# Mutating a minibinder against a WYL domain-containing protein

The starting design is a 75-residue minibinder that rests two helices against the strands of a WYL domain-containing protein from Bacillaceae. Every structure and effect described here is computed, and none comes from a binding experiment.

The target, possibly one domain of the full protein: MNSTFKCCLEQQTPVEIIYLAANGHITQRTILIKGINGHTVRARCLLRNQERTFKLNHILAARMVKGRRTESA

The starting binder: SKELEELIERGARLLRKVEAKKKKSKNLKTAAKALKMILEGNYEYFGYSYEEEIKILKKVIKIVEKLLEEEEENG

The predicted pose of the binder on its target:
């Protein structure tokens, strides 16, 4: 389990991921991690405000959101 | 070490090849972004182990190579 994801879960820090979907599409999403479950990450996609489950081994790249754009209060 | 260094060099060459293309699909652009993120913000920033980074870098390189191949066939 990636310790960065665990830290982001605990601190509710947004994470930008690049994800390989089962259909071969590659997407970029910003997520709030809600749970980490062995091989999967349950998270809320911030753009669409809906919950999704991501396979850890299909996350191609990830980084914490480091910008100063704190749109939430 | 030497395997990671070779993968980084291969990835950098591949990224330059993609960036030189005038026309790129969204899939190719997004996959190349993943490659760029790994090359720039590598294992220190994301907490990846050395072995995890090698595995992911190999996977991303293969994906970008496949997509680039497909794009070359189309144009």
């Amino acid at each position: 389990m990636n310790s960065t994801f665990k830290c982001c879960l605990e601190q509710q820090t947004p994470v930008e991921i690049i994800y390989l979907a089962a259909n071969g599409h590659i997407t970029q999403r910003t997520i709030l991690i809600k749970g980490i479950n062995g091989h999967t990450v349950r998270a809320r996609c911030l753009l669409r405000n809906q919950e999704r489950t991501f396979k850890l081994n299909h996350i191609l790249a990830a980084r914490m959101v480091k910008g100063r754009r704190t749109e939430s209060a | 070490s030497k395997e990671l260094e070779e993968l980084i060099e291969r990835g950098a060459r591949l990224l330059r090849k993609v960036e030189a293309k005038k026309k790129k699909s969204k899939n190719l652009k997004t996959a190349a972004k993943a490659l760029k993120m790994i090359l720039e913000g590598n294992y220190e920033y994301f907490g990846y182990s050395y072995e995890e980074e090698i595995k992911i870098l190999k996977k991303v390189i293969k994906i970008v190579e496949k997509l680039l191949e497909e794009e070359e066939e189309n144009g």

From binder helix 2, T30, A34 and M37 cover a target surface that includes I18, I26, A61 and A62, while binder K33 forms a salt bridge with target E16. From helix 3, I56, K59 and V60 meet target L60, and I63 reaches target L20 and I26. The binder's loop residues Y45, F46 and Y48 also touch the target.

Each design is compared with its parent, the best design up to that point.

## F46->E

Can glutamate replace a phenylalanine in the binder's loop?

Result: Predicted affinity falls. F46 lies against target A62 and makes a backbone hydrogen bond to target T4. With E46, the binder cannot be placed reliably. Negative charge may be unwelcome here, but there are no dependable contacts to confirm it.

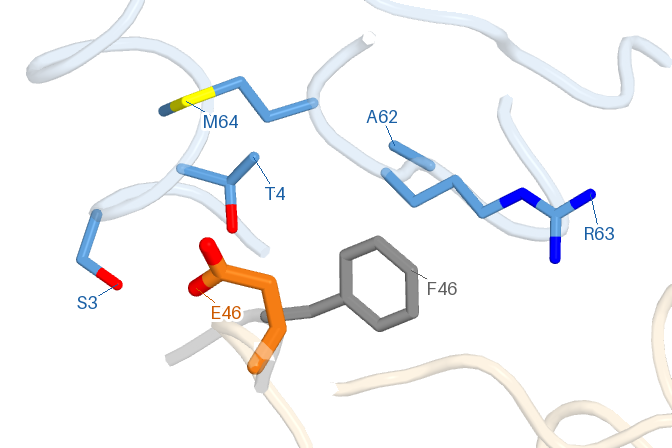
F46->E, with the old side chain gray, the new one orange, and target S3, T4, A62, R63 and M64 blue. The close-ups each come from a single predicted structure, whose polar contacts are dashed; only those that persist from model to model count as bonds in the text.

## N42->F

What does an aromatic ring do at position 42 in binder helix 2?

Result: It is expected to enhance affinity, and this design becomes the parent. Neither side chain touches the target consistently. Elsewhere, binder N27 gains contact with target I26 and binder Y45 leaves target R63, so the benefit may be indirect.

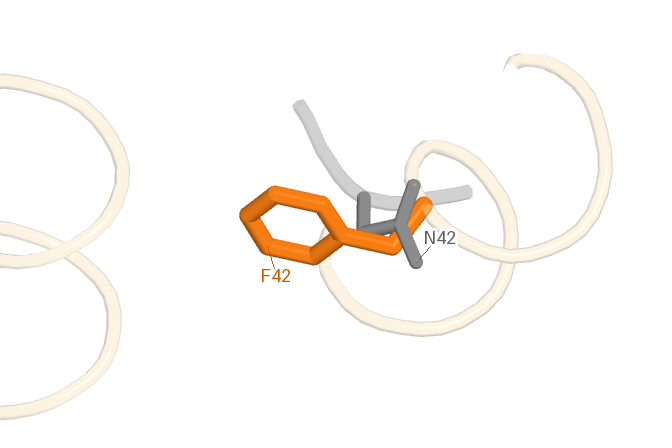
N42->F, with no target residue near enough to show.

## T30->V

What if binder T30 trades its hydroxyl for a methyl group?

Result: The predicted effect is negative. Valine touches the same target residues as threonine, I18, I26 and T27, while binder N27 loses its packing against target I26. Making the side chain more hydrophobic without lengthening it apparently does not help.

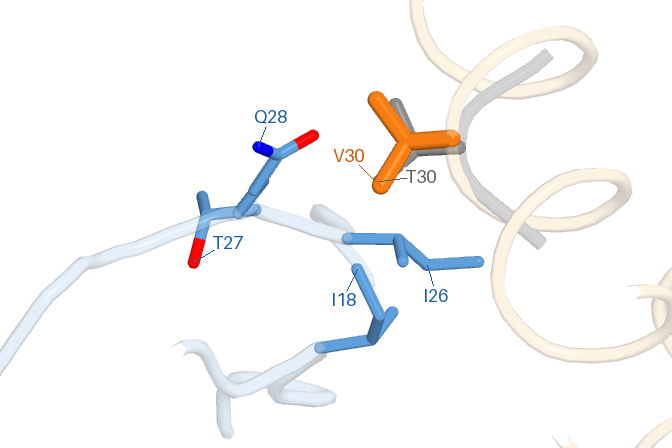
T30->V beside target I18, I26, T27 and Q28.

## T30->L

How does leucine fare at the same position?

Result: Predicted affinity rises, and L30 is carried forward. It keeps the contacts with target I18, I26 and T27 and adds Q28, while binder A34 picks up target L60. Leucine is longer and branches farther from the backbone than threonine or valine, which probably suits both the helix and this largely nonpolar patch.

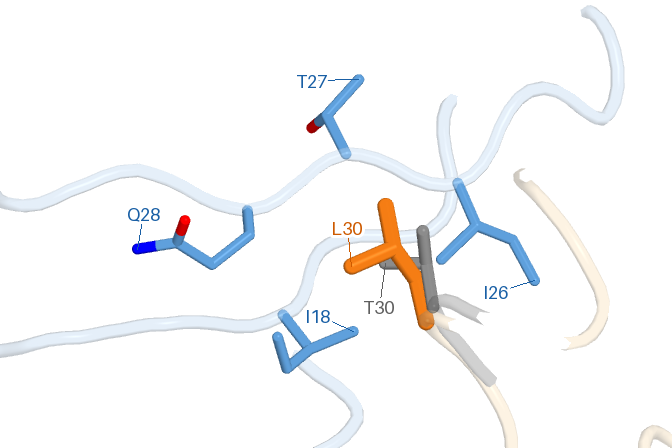
T30->L beside target I18, I26, T27 and Q28.

## A31->L

What about leucine in place of the neighboring binder alanine?

Result: Predicted affinity falls sharply. A31 only grazes target I26, whereas L31 presses against it. Binder I56 gains contact with target L60, but binder A34 and I63 lose theirs, and binder N27 loses a hydrogen bond to the target G24 backbone. The extra bulk seems to disturb the surrounding fit.

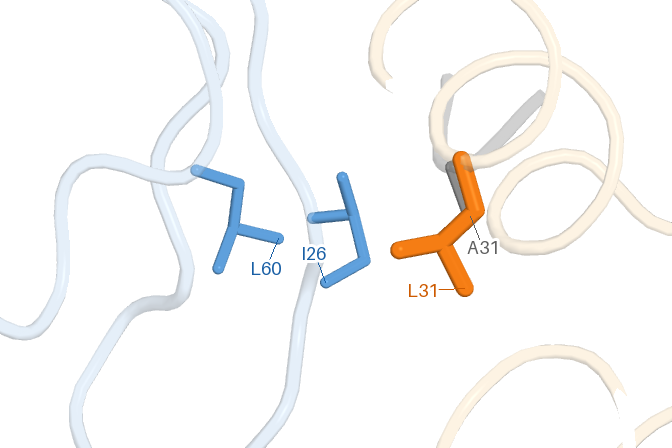
A31->L with target I26 and L60.

## I56->K

How does lysine do at position 56 in binder helix 3?

Result: The mutation is expected to reduce affinity. In the parent, I56 just brushes target M1 and L60. Lysine rests against target M1 and hydrogen-bonds to the backbone of target I59. Those gains may not repay the cost of bringing a charge into nonpolar surroundings.

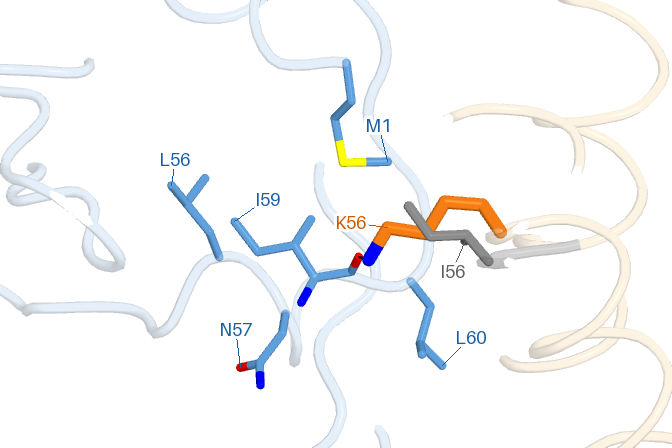
I56->K among target M1, L56, N57, I59 and L60.

## I63->Y

What happens when binder I63 becomes tyrosine?

Result: The predicted effect is negative. The parent's isoleucine sits against target L60, while tyrosine meets target L20 and I26 instead. A compact aliphatic side chain may fit this space better than a large ring.

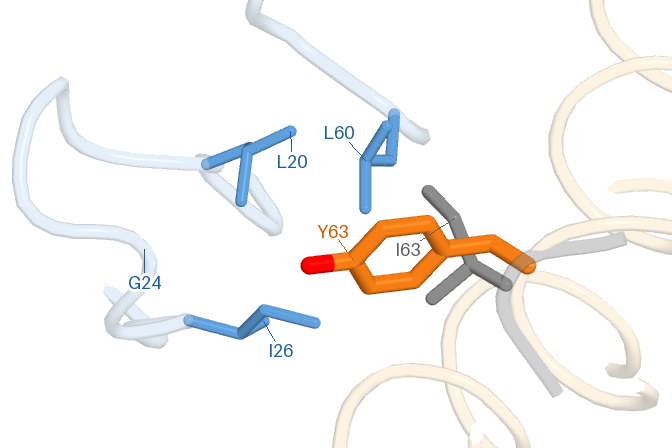
I63->Y near target L20, G24, I26 and L60.

## Y48->H

Can histidine stand in for tyrosine at binder loop position 48?

Result: Predicted affinity falls. Y48 has no lasting target contact in this parent, and the smaller, more polar histidine makes none either. The contacts leave this outcome unexplained.

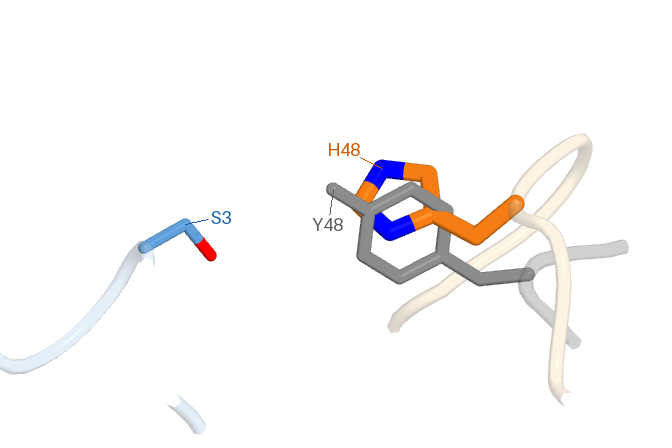
Y48->H with target S3.

## E40->R

What does reversing the charge of E40 in binder helix 2 do?

Result: Predicted affinity is about the same, and the parent stays. E40 forms a salt bridge with target R63, which arginine gives up without finding another partner. That bridge seems to contribute little, as is common for ion pairs exposed to water.

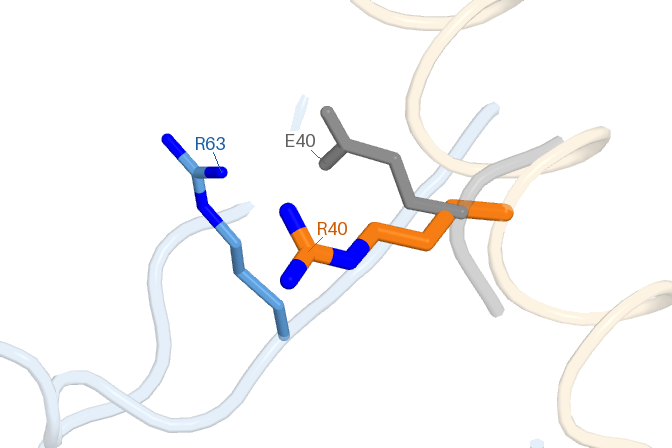
E40->R beside target R63.

## L30->E

How does the interface respond to glutamate at binder position 30?

Result: The predicted effect is strongly negative. Of leucine's target partners, I18, I26, T27 and Q28, glutamate keeps only T27. The binder shifts: its N27 trades target G24 and I26 for H25, and its M37 meets target E16. A carboxylate is probably too costly to bury against the target's isoleucines.

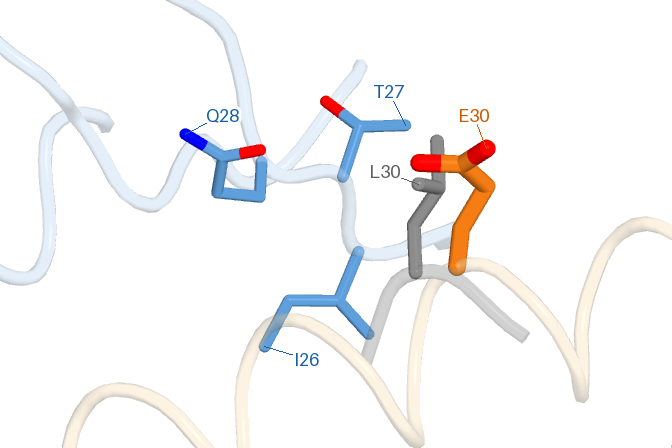
L30->E near target I26, T27 and Q28, with the old binder overlaid on the new pose.

## L67->N

What if L67 in binder helix 3 becomes asparagine?

Result: This is expected to reduce affinity greatly. L67 makes only glancing contact with target I26, yet the mutant has no reliably modelled position on the target. Leucine may support the binder's own helical packing, a job that a polar side chain would do poorly.

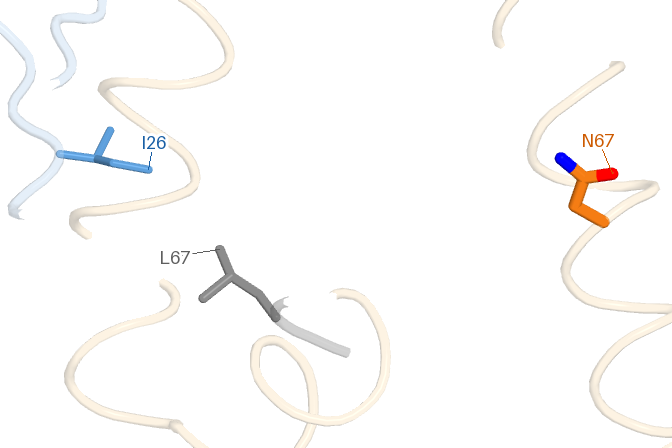
L67->N near target I26, with the mutant overlaid on the parent's pose.

## N27->D

Does it matter whether position 27 in binder helix 2 carries an amide or an acid?

Result: Predicted affinity hardly moves, so N27 stays. Asparagine lies against target I26 and hydrogen-bonds to the backbone of target G24 and I26. Aspartate keeps the I26 bond, and both touches and hydrogen-bonds to target H25. The exchange appears roughly even.

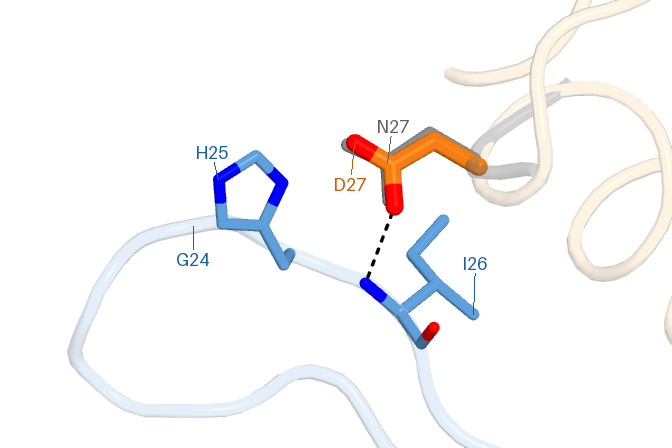
N27->D alongside target G24, H25 and I26.

## I63->M

How does flexible methionine compare with binder I63?

Result: Predicted affinity falls. Methionine keeps the contact with target L60 and adds target I26, so the contacts alone do not explain the drop. As with tyrosine, isoleucine's compact shape may matter more than extra reach.

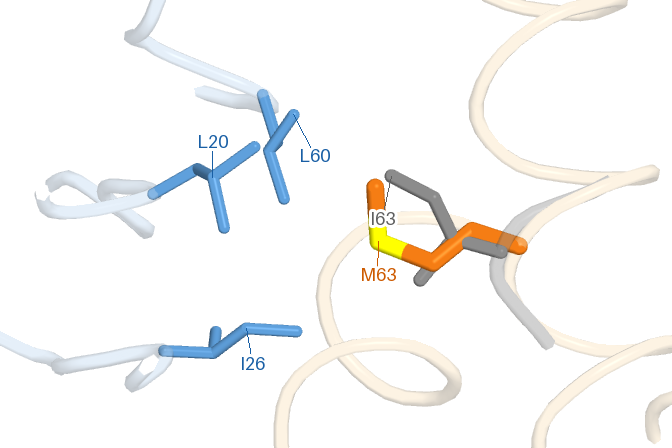
I63->M with target L20, I26 and L60.

## L30->K

What does a positive charge do at binder position 30?

Result: Predicted affinity falls steeply. Lysine still meets target I26 and T27 but loses I18 and Q28. Since both charges fare badly, this patch seems to call for a hydrophobic side chain.

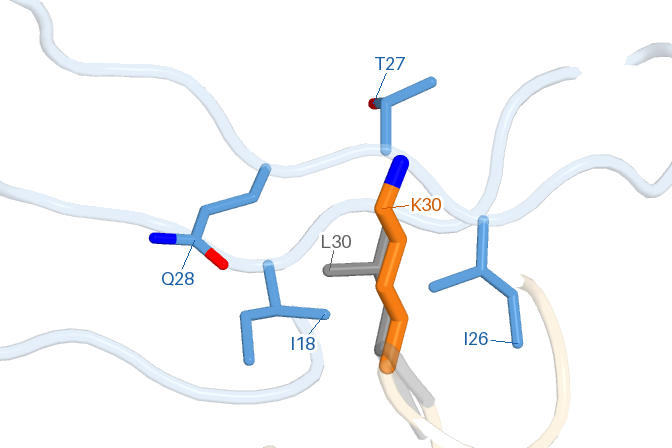
L30->K beside target I18, I26, T27 and Q28.

## F46->R

And arginine at binder loop position 46?

Result: The predicted effect is positive, and R46 joins the parent. By now F46 has no persistent target contact, and neither does arginine, so the interface offers no direct explanation. The contrast with glutamate suggests a preference for positive charge, although that mutation had a different parent.

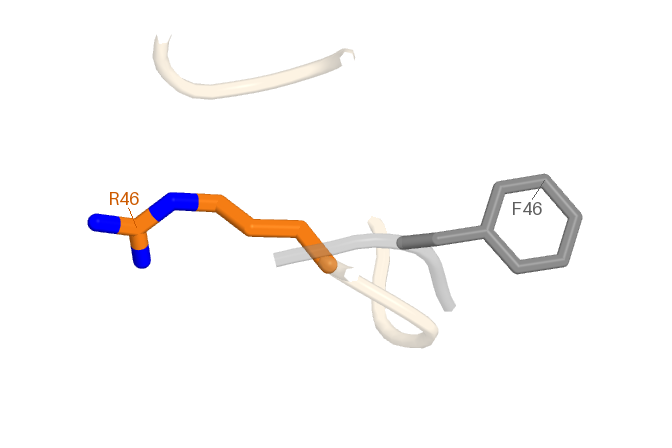
F46->R, with no target residue close enough to draw.

## K36->R

Does swapping lysine for arginine matter at position 36 in binder helix 2?

Result: The predicted effect is neutral, and K36 stays. Neither residue engages the target steadily, and the positive charge is preserved.

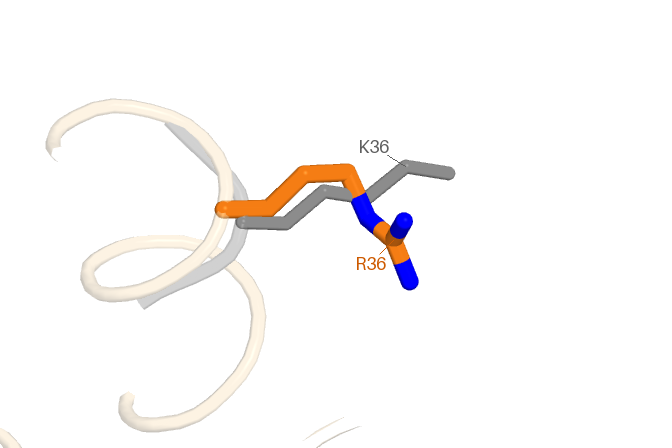
K36->R, with no target residue in drawing range.

## L67->K

How does lysine fare in place of binder L67?

Result: It is expected to reduce affinity. A light touch on target I26 becomes one on target G24, and binder N27 loses both its hydrogen bond to target G24 and its packing against target I26. Lysine's long, helix-friendly side chain may replace leucine better than asparagine does, though still incompletely.

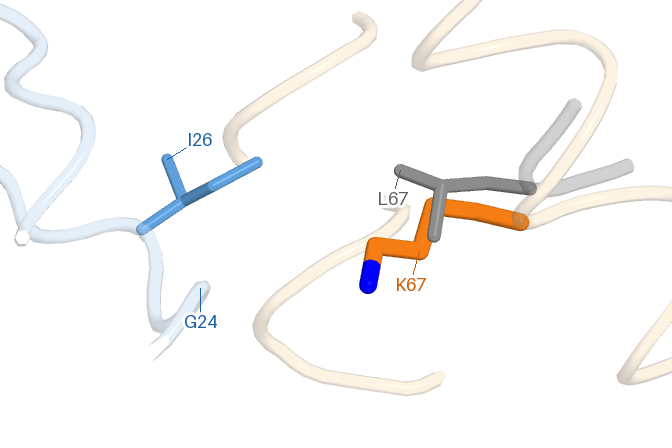
L67->K near target G24 and I26.

## E44->A

What comes of trimming binder loop residue E44 to alanine?

Result: Predicted affinity is essentially unchanged, and the mutation is not kept. Neither residue holds a target contact, so this charge appears dispensable.

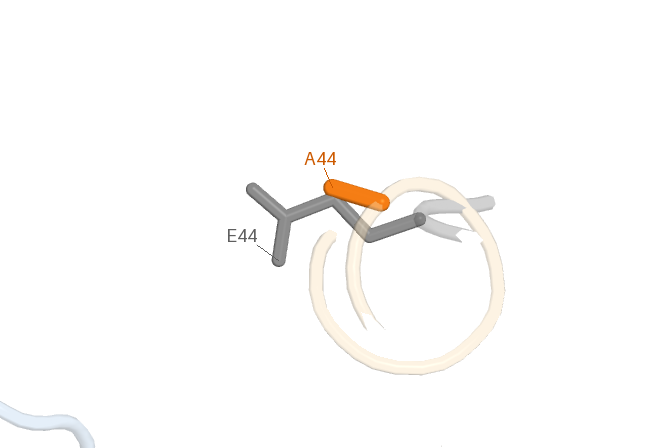
E44->A, with no target residue near enough to appear.

## K21->R

What does arginine do at binder loop position 21?

Result: Affinity is expected to stay about level, and the parent keeps K21. Both side chains are positive, and neither makes regular contact with the target.

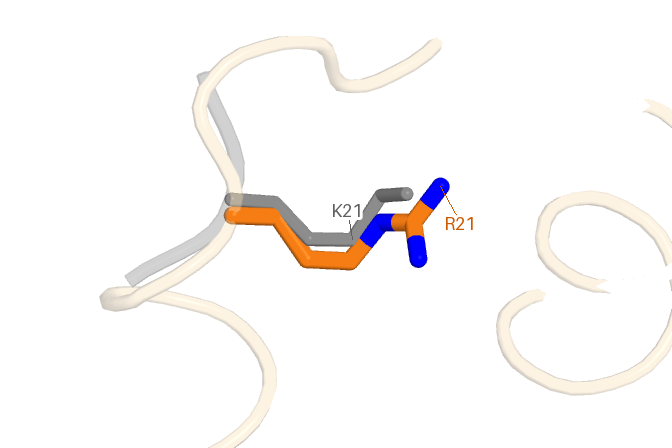
K21->R, with the target too distant to show.

## The final design: T30->L, N42->F and F46->R

The best design overall carries these three mutations. Its predicted affinity is far above that of the start, and its interface is modelled with confidence.

Its sequence: SKELEELIERGARLLRKVEAKKKKSKNLKLAAKALKMILEGFYEYRGYSYEEEIKILKKVIKIVEKLLEEEEENG

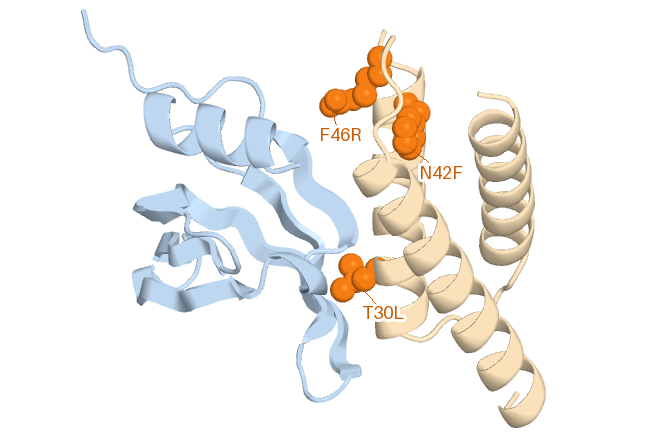
The whole final complex, with the target pale blue, the binder pale orange, and the side chains changed by T30->L, N42->F and F46->R as orange spheres.

## What this target wants from a binder

The predictions favor hydrophobic side chains of the right size over target I18, I26 and L60. On binder helix 2, L30 covers target I18 and I26, A34 spans target I18 and L60, and M37 extends to target A61, A62 and R63. On helix 3, V60 and I63 meet target L60. Leucine is the best residue tried at binder position 30, and isoleucine at 63.

Polar contacts border this patch: binder N27 and K59 hydrogen-bond to the target backbone, and binder K33 pairs with target E16 and Q28. On the binder, K33 and K59 are untested, position 27 accepts aspartate, and the E40 salt bridge appears optional. The predictions also favor binder F42, R46, Y48 and L67, despite little or no direct target contact.

They disfavor charge or valine at binder position 30, leucine's bulk at 31, glutamate at 46, lysine at 56, longer side chains at 63 and polar ones at 67. As binder positions 31, 56 and 63 show, a side chain can touch more of the target and still lower predicted affinity.